Tuning a helical minibinder against a bacterial response regulator

The target was a response regulator transcription factor from Pseudomonadota, possibly just one domain of it: LTEREHDVLLRVAKGYTLPEIAVQLGLSRQTISDYVKNIYRKLNVSSRAEAALEAQRLGLFRSAASSAAMAR

The starting design was an 89-residue minibinder: QQSEPEIIELLRRVFYNLAQEFREDLEEVKKGSKKGKKFKKKIKKIRKQVEQALNNQDYQRILQLADYLDKLLDELEEIVRKRKKKKKH

A model of the two together, with the target as the first chain:
Amino acid sequence: LTEREHDVLLRVAKGYTLPEIAVQLGLSRQTISDYVKNIYRKLNVSSRAEAALEAQRLGLFRSAASSAAMAR
Amino acid sequence: QQSEPEIIELLRRVFYNLAQEFREDLEEVKKGSKKGKKFKKKIKKIRKQVEQALNNQDYQRILQLADYLDKLLDELEEIVRKRKKKKKH
């Protein structure tokens, strides 16, 4: 996943709506929908619940801290 | 073992989010319309089924219901988008 897609997925899993995520990231709702479609495709899932579950299984929430370390 | 309780909590949160987004979009649909009433009935039924599945820790059923709700939300958002475009014209 791209860094932006990771940001979107984390917020979906935290319980934010797509309009809320759009505001938080300074993007349009359409742009967030496009990211979500790409996330579904890359994770081979078909719903927001499946995407959030897959992120939990892959430990992507824990890698947010690891991603900050790797940004060095 | 830890993953199962965490999965149920995650799915509960996602369903709460979807239900909230659904209610917000439903406010954009004309009150009293056939479509608005139909969507309102469907979300009530799904919410009851989700509560049952959560109580039984039946995450397979929760995922099936989430998929259905996502598809309903896409349908509702398309109606809302069309109404907003008509209003601009």
């Amino acid at each position: 996943l791209t860094e932006r897609e990771h940001d979107v997925l984390l917020r979906v899993a935290k319980g934010y709506t797509l309009p809320e995520i759009a505001v938080q990231l300074g993007l349009s709702r359409q742009t967030i929908s496009d990211y979500v479609k790409n996330i579904y495709r890359k994770l081979n899932v078909s719903s927001r619940a499946e995407a959030a579950l897959e992120a939990q299984r892959l430990g992507l929430f824990r890698s947010a801290a690891s991603s900050a370390a790797m940004a060095r | 073992q830890q993953s199962e309780p965490e999965i149920i909590e995650l799915l509960r949160r996602v369903f709460y989010n979807l239900a909230q987004e659904f209610r917000e979009d439903l406010e954009e649909v004309k009150k009293g319309s056939k479509k608005g009433k139909k969507f309102k009935k469907k979300i009530k039924k799904i919410r009851k089924q989700v509560e049952q599945a959560l109580n039984n820790q039946d995450y397979q059923r929760i995922l099936q219901l989430a998929d259905y709700l996502d598809k309903l939300l896409d349908e509702l958002e398309e109606i809302v988008r069309k109404r907003k475009k008509k209003k601009k014209h």

The target site was mostly helical. It included a stretch from Val12 to Glu20, the residues Arg29 and Tyr40, and a stretch from Ser47 to Arg57, which together offered both charged side chains and nonpolar surface. Every structure and every change in binding described here was predicted, and none was measured. The starting design, which served as the first lead, could not be placed on the target with confidence.

1. The first candidate was L10H+E21M, in the binder's first helix, where neither Leu10 nor Glu21 had contacts that could be trusted. Predicted binding was reduced. The placement stayed uncertain, so there was no interface to explain the loss.

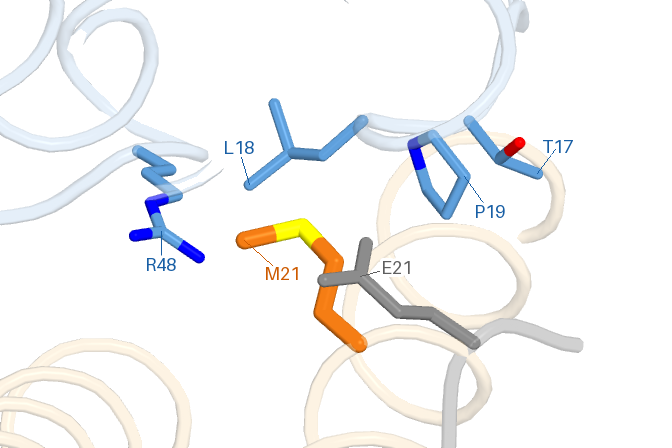
E21M near target Thr17, Leu18, Pro19 and Arg48, with the old side chain in gray, the new one in orange and target residues in blue. The close-ups each come from a single predicted structure, whose polar contacts are dashed; the discussion ignores those that don't recur across predictions.

2. R13Q+E21V removed a positive and a negative charge from the same helix, again at residues with no known partners. This reduced predicted binding. No reliable pose emerged, and the effects of the two substitutions could not be separated.

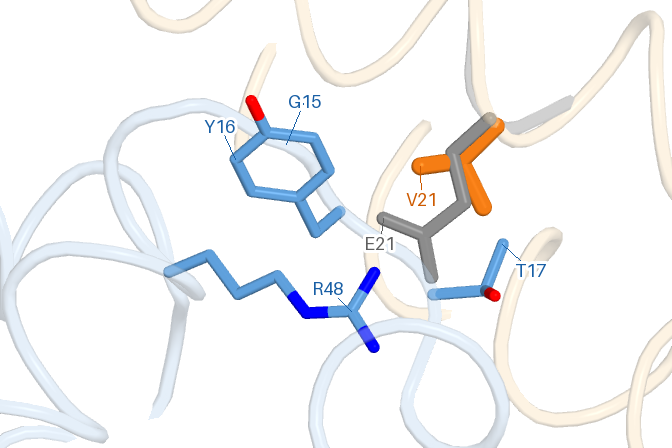
E21V near target Gly15, Tyr16, Thr17 and Arg48, with the old binder laid onto the new pose.

3. R13F alone exchanged the binder's Arg13, whose contacts were undefined, for an aromatic ring. The result was reduced predicted binding. Arginine was thus preferred to phenylalanine here, although the unsettled pose could not show why.

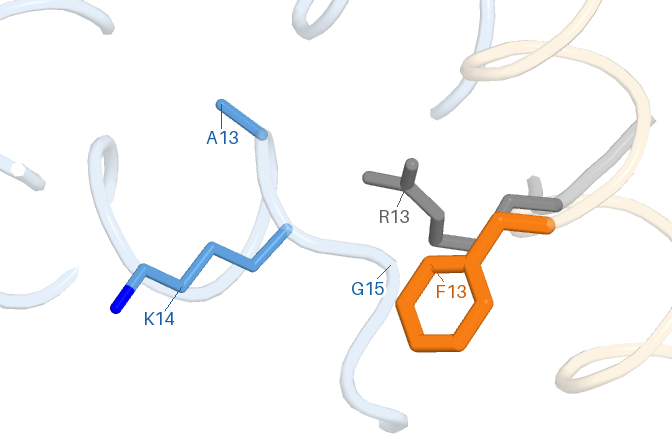
R13F beside target Ala13, Lys14 and Gly15.

4. D70I moved to the binder's third helix, replacing Asp70, which had no established partner, with a branched hydrophobic residue. Predicted binding was reduced, and the binder still had no convincing position on the target.

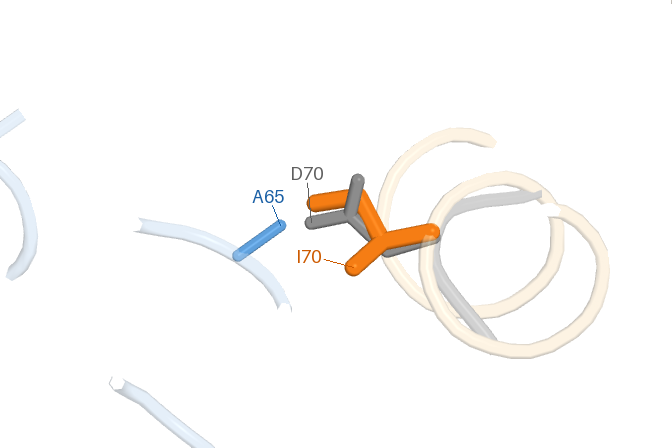
D70I near target Ala65, with the old binder laid onto the new pose.

5. L10M+L11K changed neighboring leucines in the first helix, neither with dependable contacts. The pair reduced predicted binding and left the pose unresolved. Putting a charge into a hydrophobic stretch may have been costly, but that was only a guess.

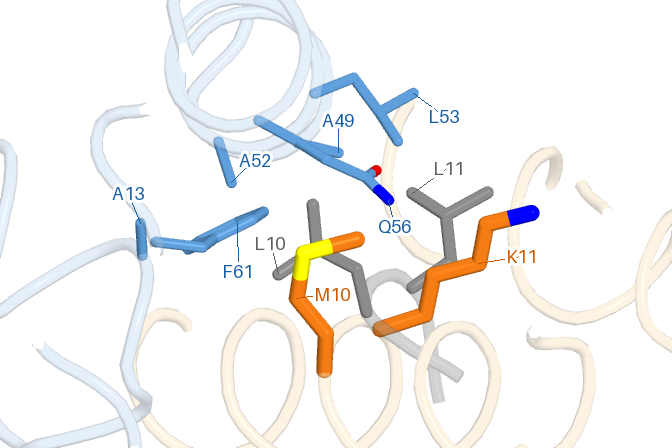
L10M+L11K with target Ala13, Ala49, Ala52, Leu53, Gln56 and Phe61.

6. E21N+D25N turned two first-helix acids, whose partners were unknown, into neutral amides. Predicted binding came out reduced, with no trustworthy contacts to account for it.

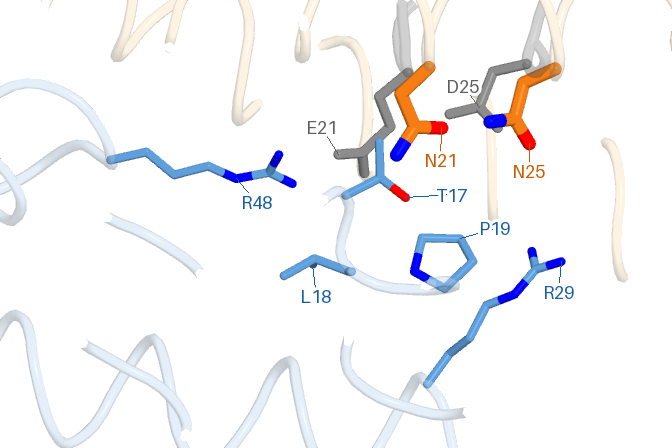
E21N+D25N with target Thr17, Leu18, Pro19, Arg29 and Arg48.

7. D70E lengthened the binder's still unplaced Asp70 by one methylene and kept its charge. Predicted binding was improved, and this candidate became the current lead. There was now a credible pose, in which Glu70 formed a salt bridge with target Arg48, hydrogen-bonded to that residue's backbone and to Tyr40, and rested against Tyr40 and Ser47. The extra length probably let the carboxylate reach polar partners that aspartate could not, and that isoleucine could not satisfy.

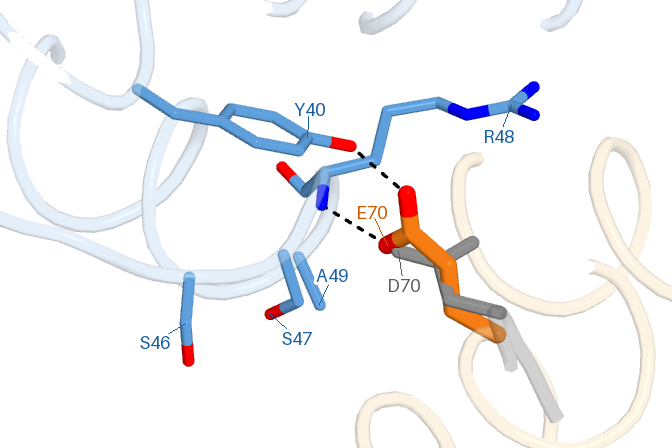
D70E among target Tyr40, Ser46, Ser47, Arg48 and Ala49.

8. D67H altered the third helix one turn away, where binder Asp67 lay against target Ser47. Predicted binding was essentially unchanged, so the current lead stayed. His67 touched both Ser46 and Ser47 of the target, but binder Glu70 lost its salt bridge to Arg48. The gain and the loss may have canceled.

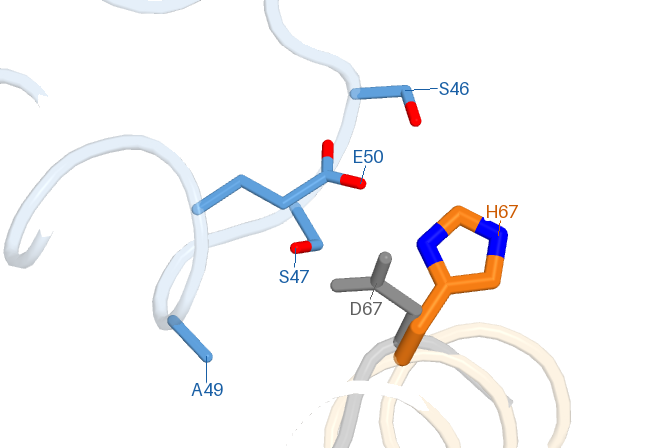
D67H beside target Ser46, Ser47, Ala49 and Glu50.

9. Q20I+E70L made two polar binder residues hydrophobic: Gln20, which leaned on target Thr17, and Glu70, which engaged Tyr40, Ser47 and Arg48. Predicted binding was sharply reduced, and the pose became unreliable. Leucine could supply neither the salt bridge nor the hydrogen bonds of Glu70, a likely cause, though Q20I may have contributed.

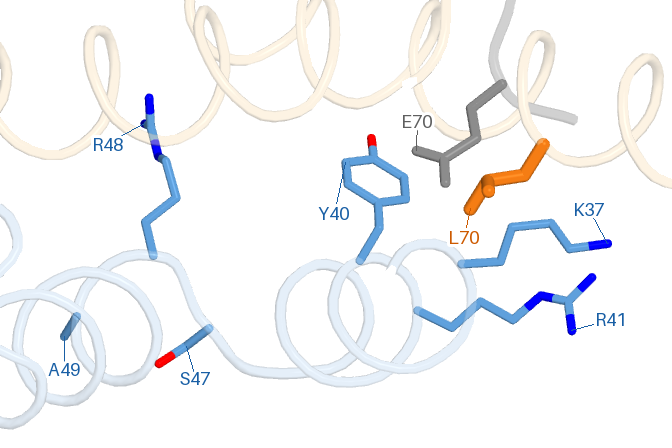
E70L with target Lys37, Tyr40, Arg41, Ser47, Arg48 and Ala49.

10. In Q2P+N17G, the first substitution fell in the binder's N-terminal loop, where Gln2 touched target Gln56 and Arg57 and hydrogen-bonded to their backbone. The second fell in the first helix, where Asn17 met target Gly15 and Thr17 and hydrogen-bonded to Arg48 and the Tyr16 backbone. Predicted binding was greatly improved, and both substitutions entered the current lead.

Pro2 still lay against Gln56 and Arg57, while Gly17 only grazed Gly15 and Thr17, so the hydrogen bonds at both positions were gone. Elsewhere, binder Val14 gained contact with target Ala13 and binder Gln20 hydrogen-bonded to target Glu20, while binder Asp67 lost its packing against Ser47. Removing the asparagine side chain may have let the helix settle more snugly, and proline may have stiffened the loop, but neither was tested alone.

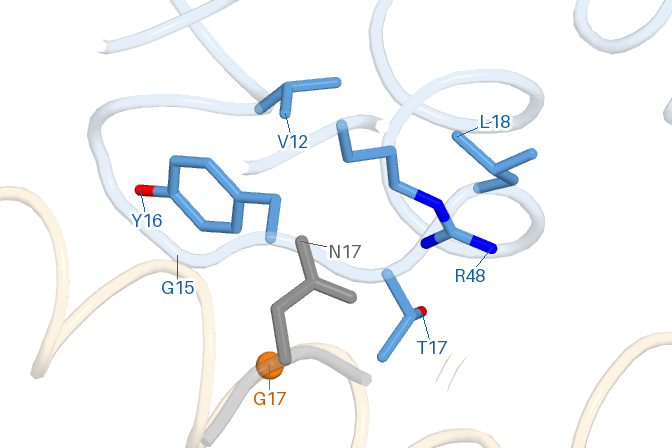
N17G with target Val12, Gly15, Tyr16, Thr17, Leu18 and Arg48.

11. V14F+E70Y put an aromatic ring on each of the two contacting helices. Binder Val14 had nestled against target Ala13, Arg48 and Ala49, and Glu70 had bonded to Tyr40 and Arg48. A large reduction in predicted binding followed, with no dependable pose. Phenylalanine may have been too bulky for the valine's space, and tyrosine lacked the charge to pair with Arg48; either could have been responsible.

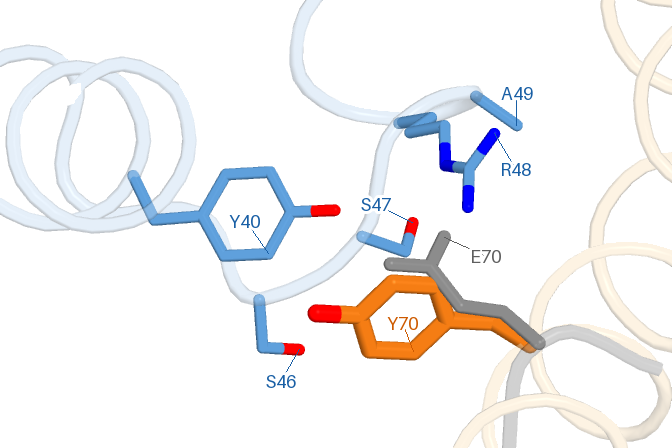
E70Y near target Tyr40, Ser46, Ser47, Arg48 and Ala49, with the variant laid onto the earlier design's pose.

12. I62T changed a third-helix residue that made no lasting contact with the target. Predicted binding was reduced. Thr62 made none either, so contacts did not explain the result. A smaller, more polar side chain may have weakened the binder's own helical packing.

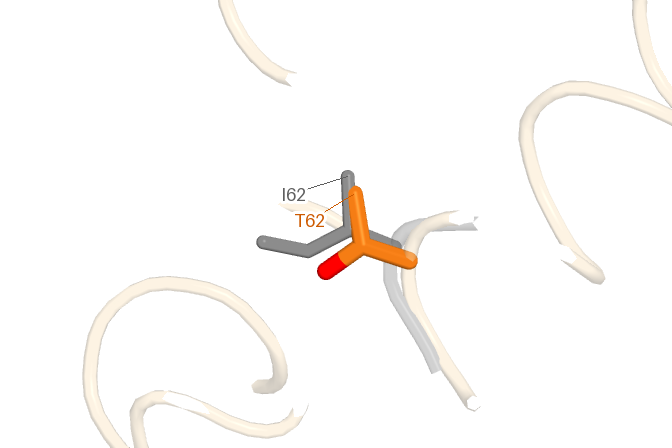
I62T, with no target residue close enough to be drawn.

13. E21L+E24D returned to the first helix. Binder Glu21 formed salt bridges with target Arg29 and Arg48, hydrogen-bonded to the Leu18 backbone and lay along Thr17, Leu18 and Pro19, whereas Glu24 merely brushed Thr17. Predicted binding was strongly reduced, and the binder could no longer be placed reliably. Losing an acid shared by two arginines was the likelier cause. That fitted the earlier losses with methionine, valine and asparagine at position 21, although each also came with a second substitution.

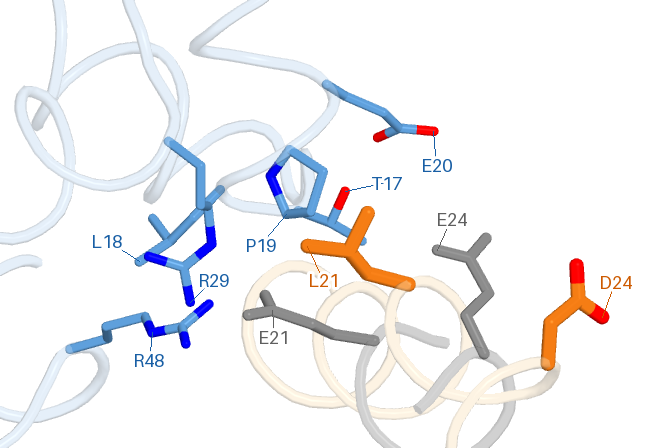
E21L+E24D with target Thr17, Leu18, Pro19, Glu20, Arg29 and Arg48, the variant laid onto the earlier design's pose.

14. I7F+L73F enlarged two hydrophobic binder residues: Ile7 in the first helix, which sat against target Leu53, and Leu73 in the third, which scarcely reached Arg48. Together they reduced predicted binding substantially and left the pose in doubt. One or both rings may have crowded the interface or the binder's own core.

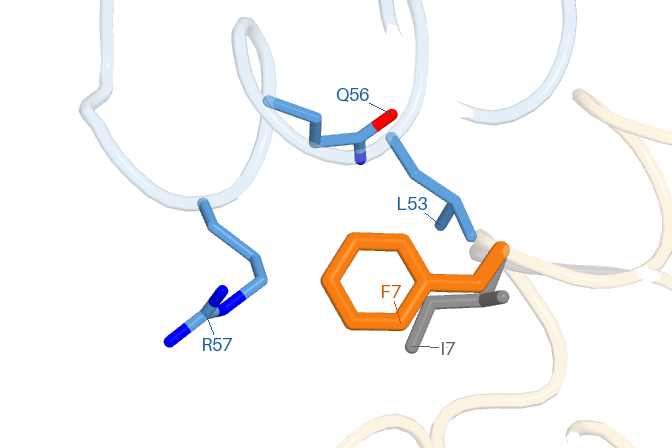
I7F near target Leu53, Gln56 and Arg57.

15. Q1S+D67N changed the binder's terminal Gln1, which had no persistent target contact, and Asp67, which by now hydrogen-bonded to target Ser47 and lay against the like-charged Glu50. Predicted binding was improved, and the pair joined the current lead. Ser1 stayed clear of the target, while Asn67 hydrogen-bonded to both Ser47 and Glu50. The amide probably turned a repulsion into a favorable contact without adding bulk, unlike the larger histidine tried on an earlier lead. A contribution from Q1S could not be excluded.

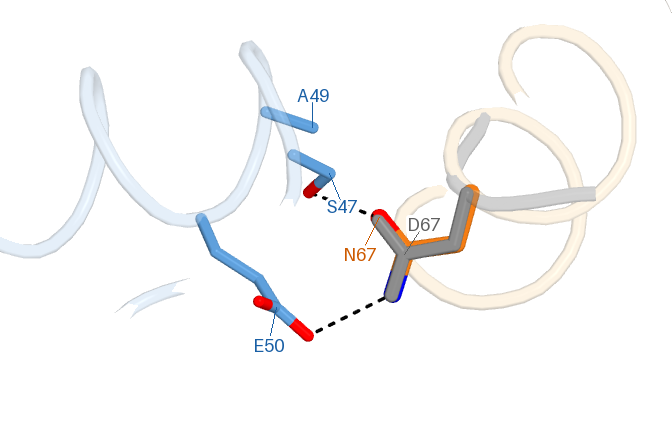
D67N beside target Ser47, Ala49 and Glu50.

16. E6L+E70Y replaced binder Glu6, which made only glancing contact with target Gln56 from the first helix, and Glu70, still bonded to Tyr40 and Arg48. Predicted binding was greatly reduced, and confidence in the pose was lost. E70Y had now accompanied a large loss with two different partners, which pointed to the missing carboxylate without isolating it.

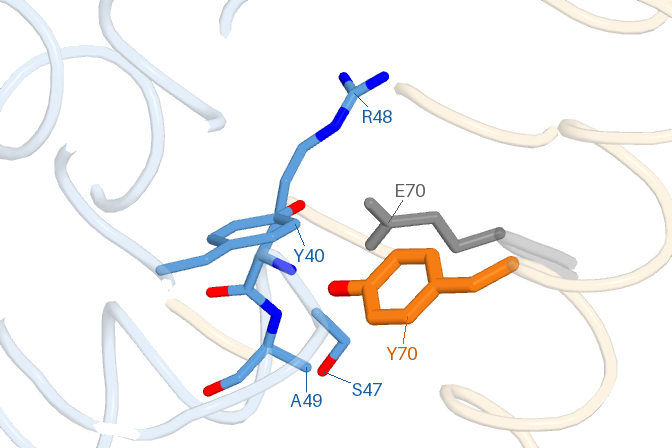
E70Y near target Tyr40, Ser47, Arg48 and Ala49, with the variant laid onto the earlier design's pose.

The best design overall was candidate 15, carrying Q1S+Q2P+N17G+D67N+D70E. Its interface was modelled with confidence, and its predicted binding was greatly improved over the start.

Its sequence was: SPSEPEIIELLRRVFYGLAQEFREDLEEVKKGSKKGKKFKKKIKKIRKQVEQALNNQDYQRILQLANYLEKLLDELEEIVRKRKKKKKH

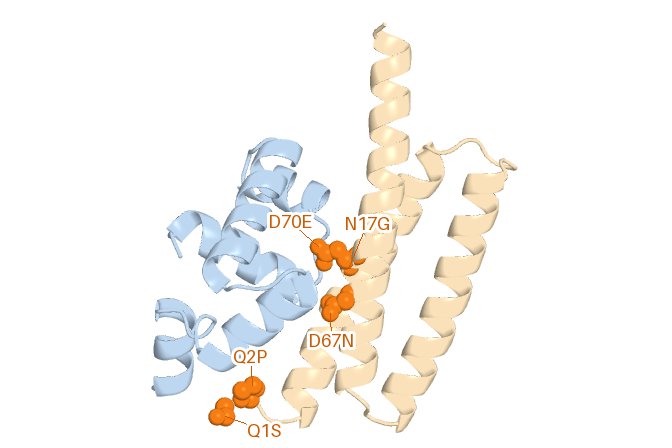
The whole final complex, with the target in pale blue, the binder in pale orange and the side chains that differ from the start as orange spheres.

Above all, the predictions favored long acidic side chains facing the target's arginines. Binder Glu70 engaged Arg48 and Tyr40, Glu21 bridged Arg29 and Arg48, and Glu77, which was never varied, also paired with Arg29. Beside target Glu50, the preference was for a neutral hydrogen-bonding residue, binder Asn67.

Aliphatic side chains covered the nonpolar surface around target Ala13, Ala49, Ala52 and Leu53, supplied by binder Ile7, Leu10, Leu11, Val14 and Leu63, with Leu18 against Arg48. At the edges, binder Arg13 bonded to the target's Ala13 backbone and Gln20 to its Glu20. Glycine at binder position 17 and proline at position 2 were favored as a pair.

The predictions argued against removing the charge at binder positions 21 or 70, shortening Glu70, placing an acid beside target Glu50, or making Ile62 polar. They also disfavored phenylalanine at position 13 and, less certainly because the substitutions came in pairs, at positions 7, 14 and 73.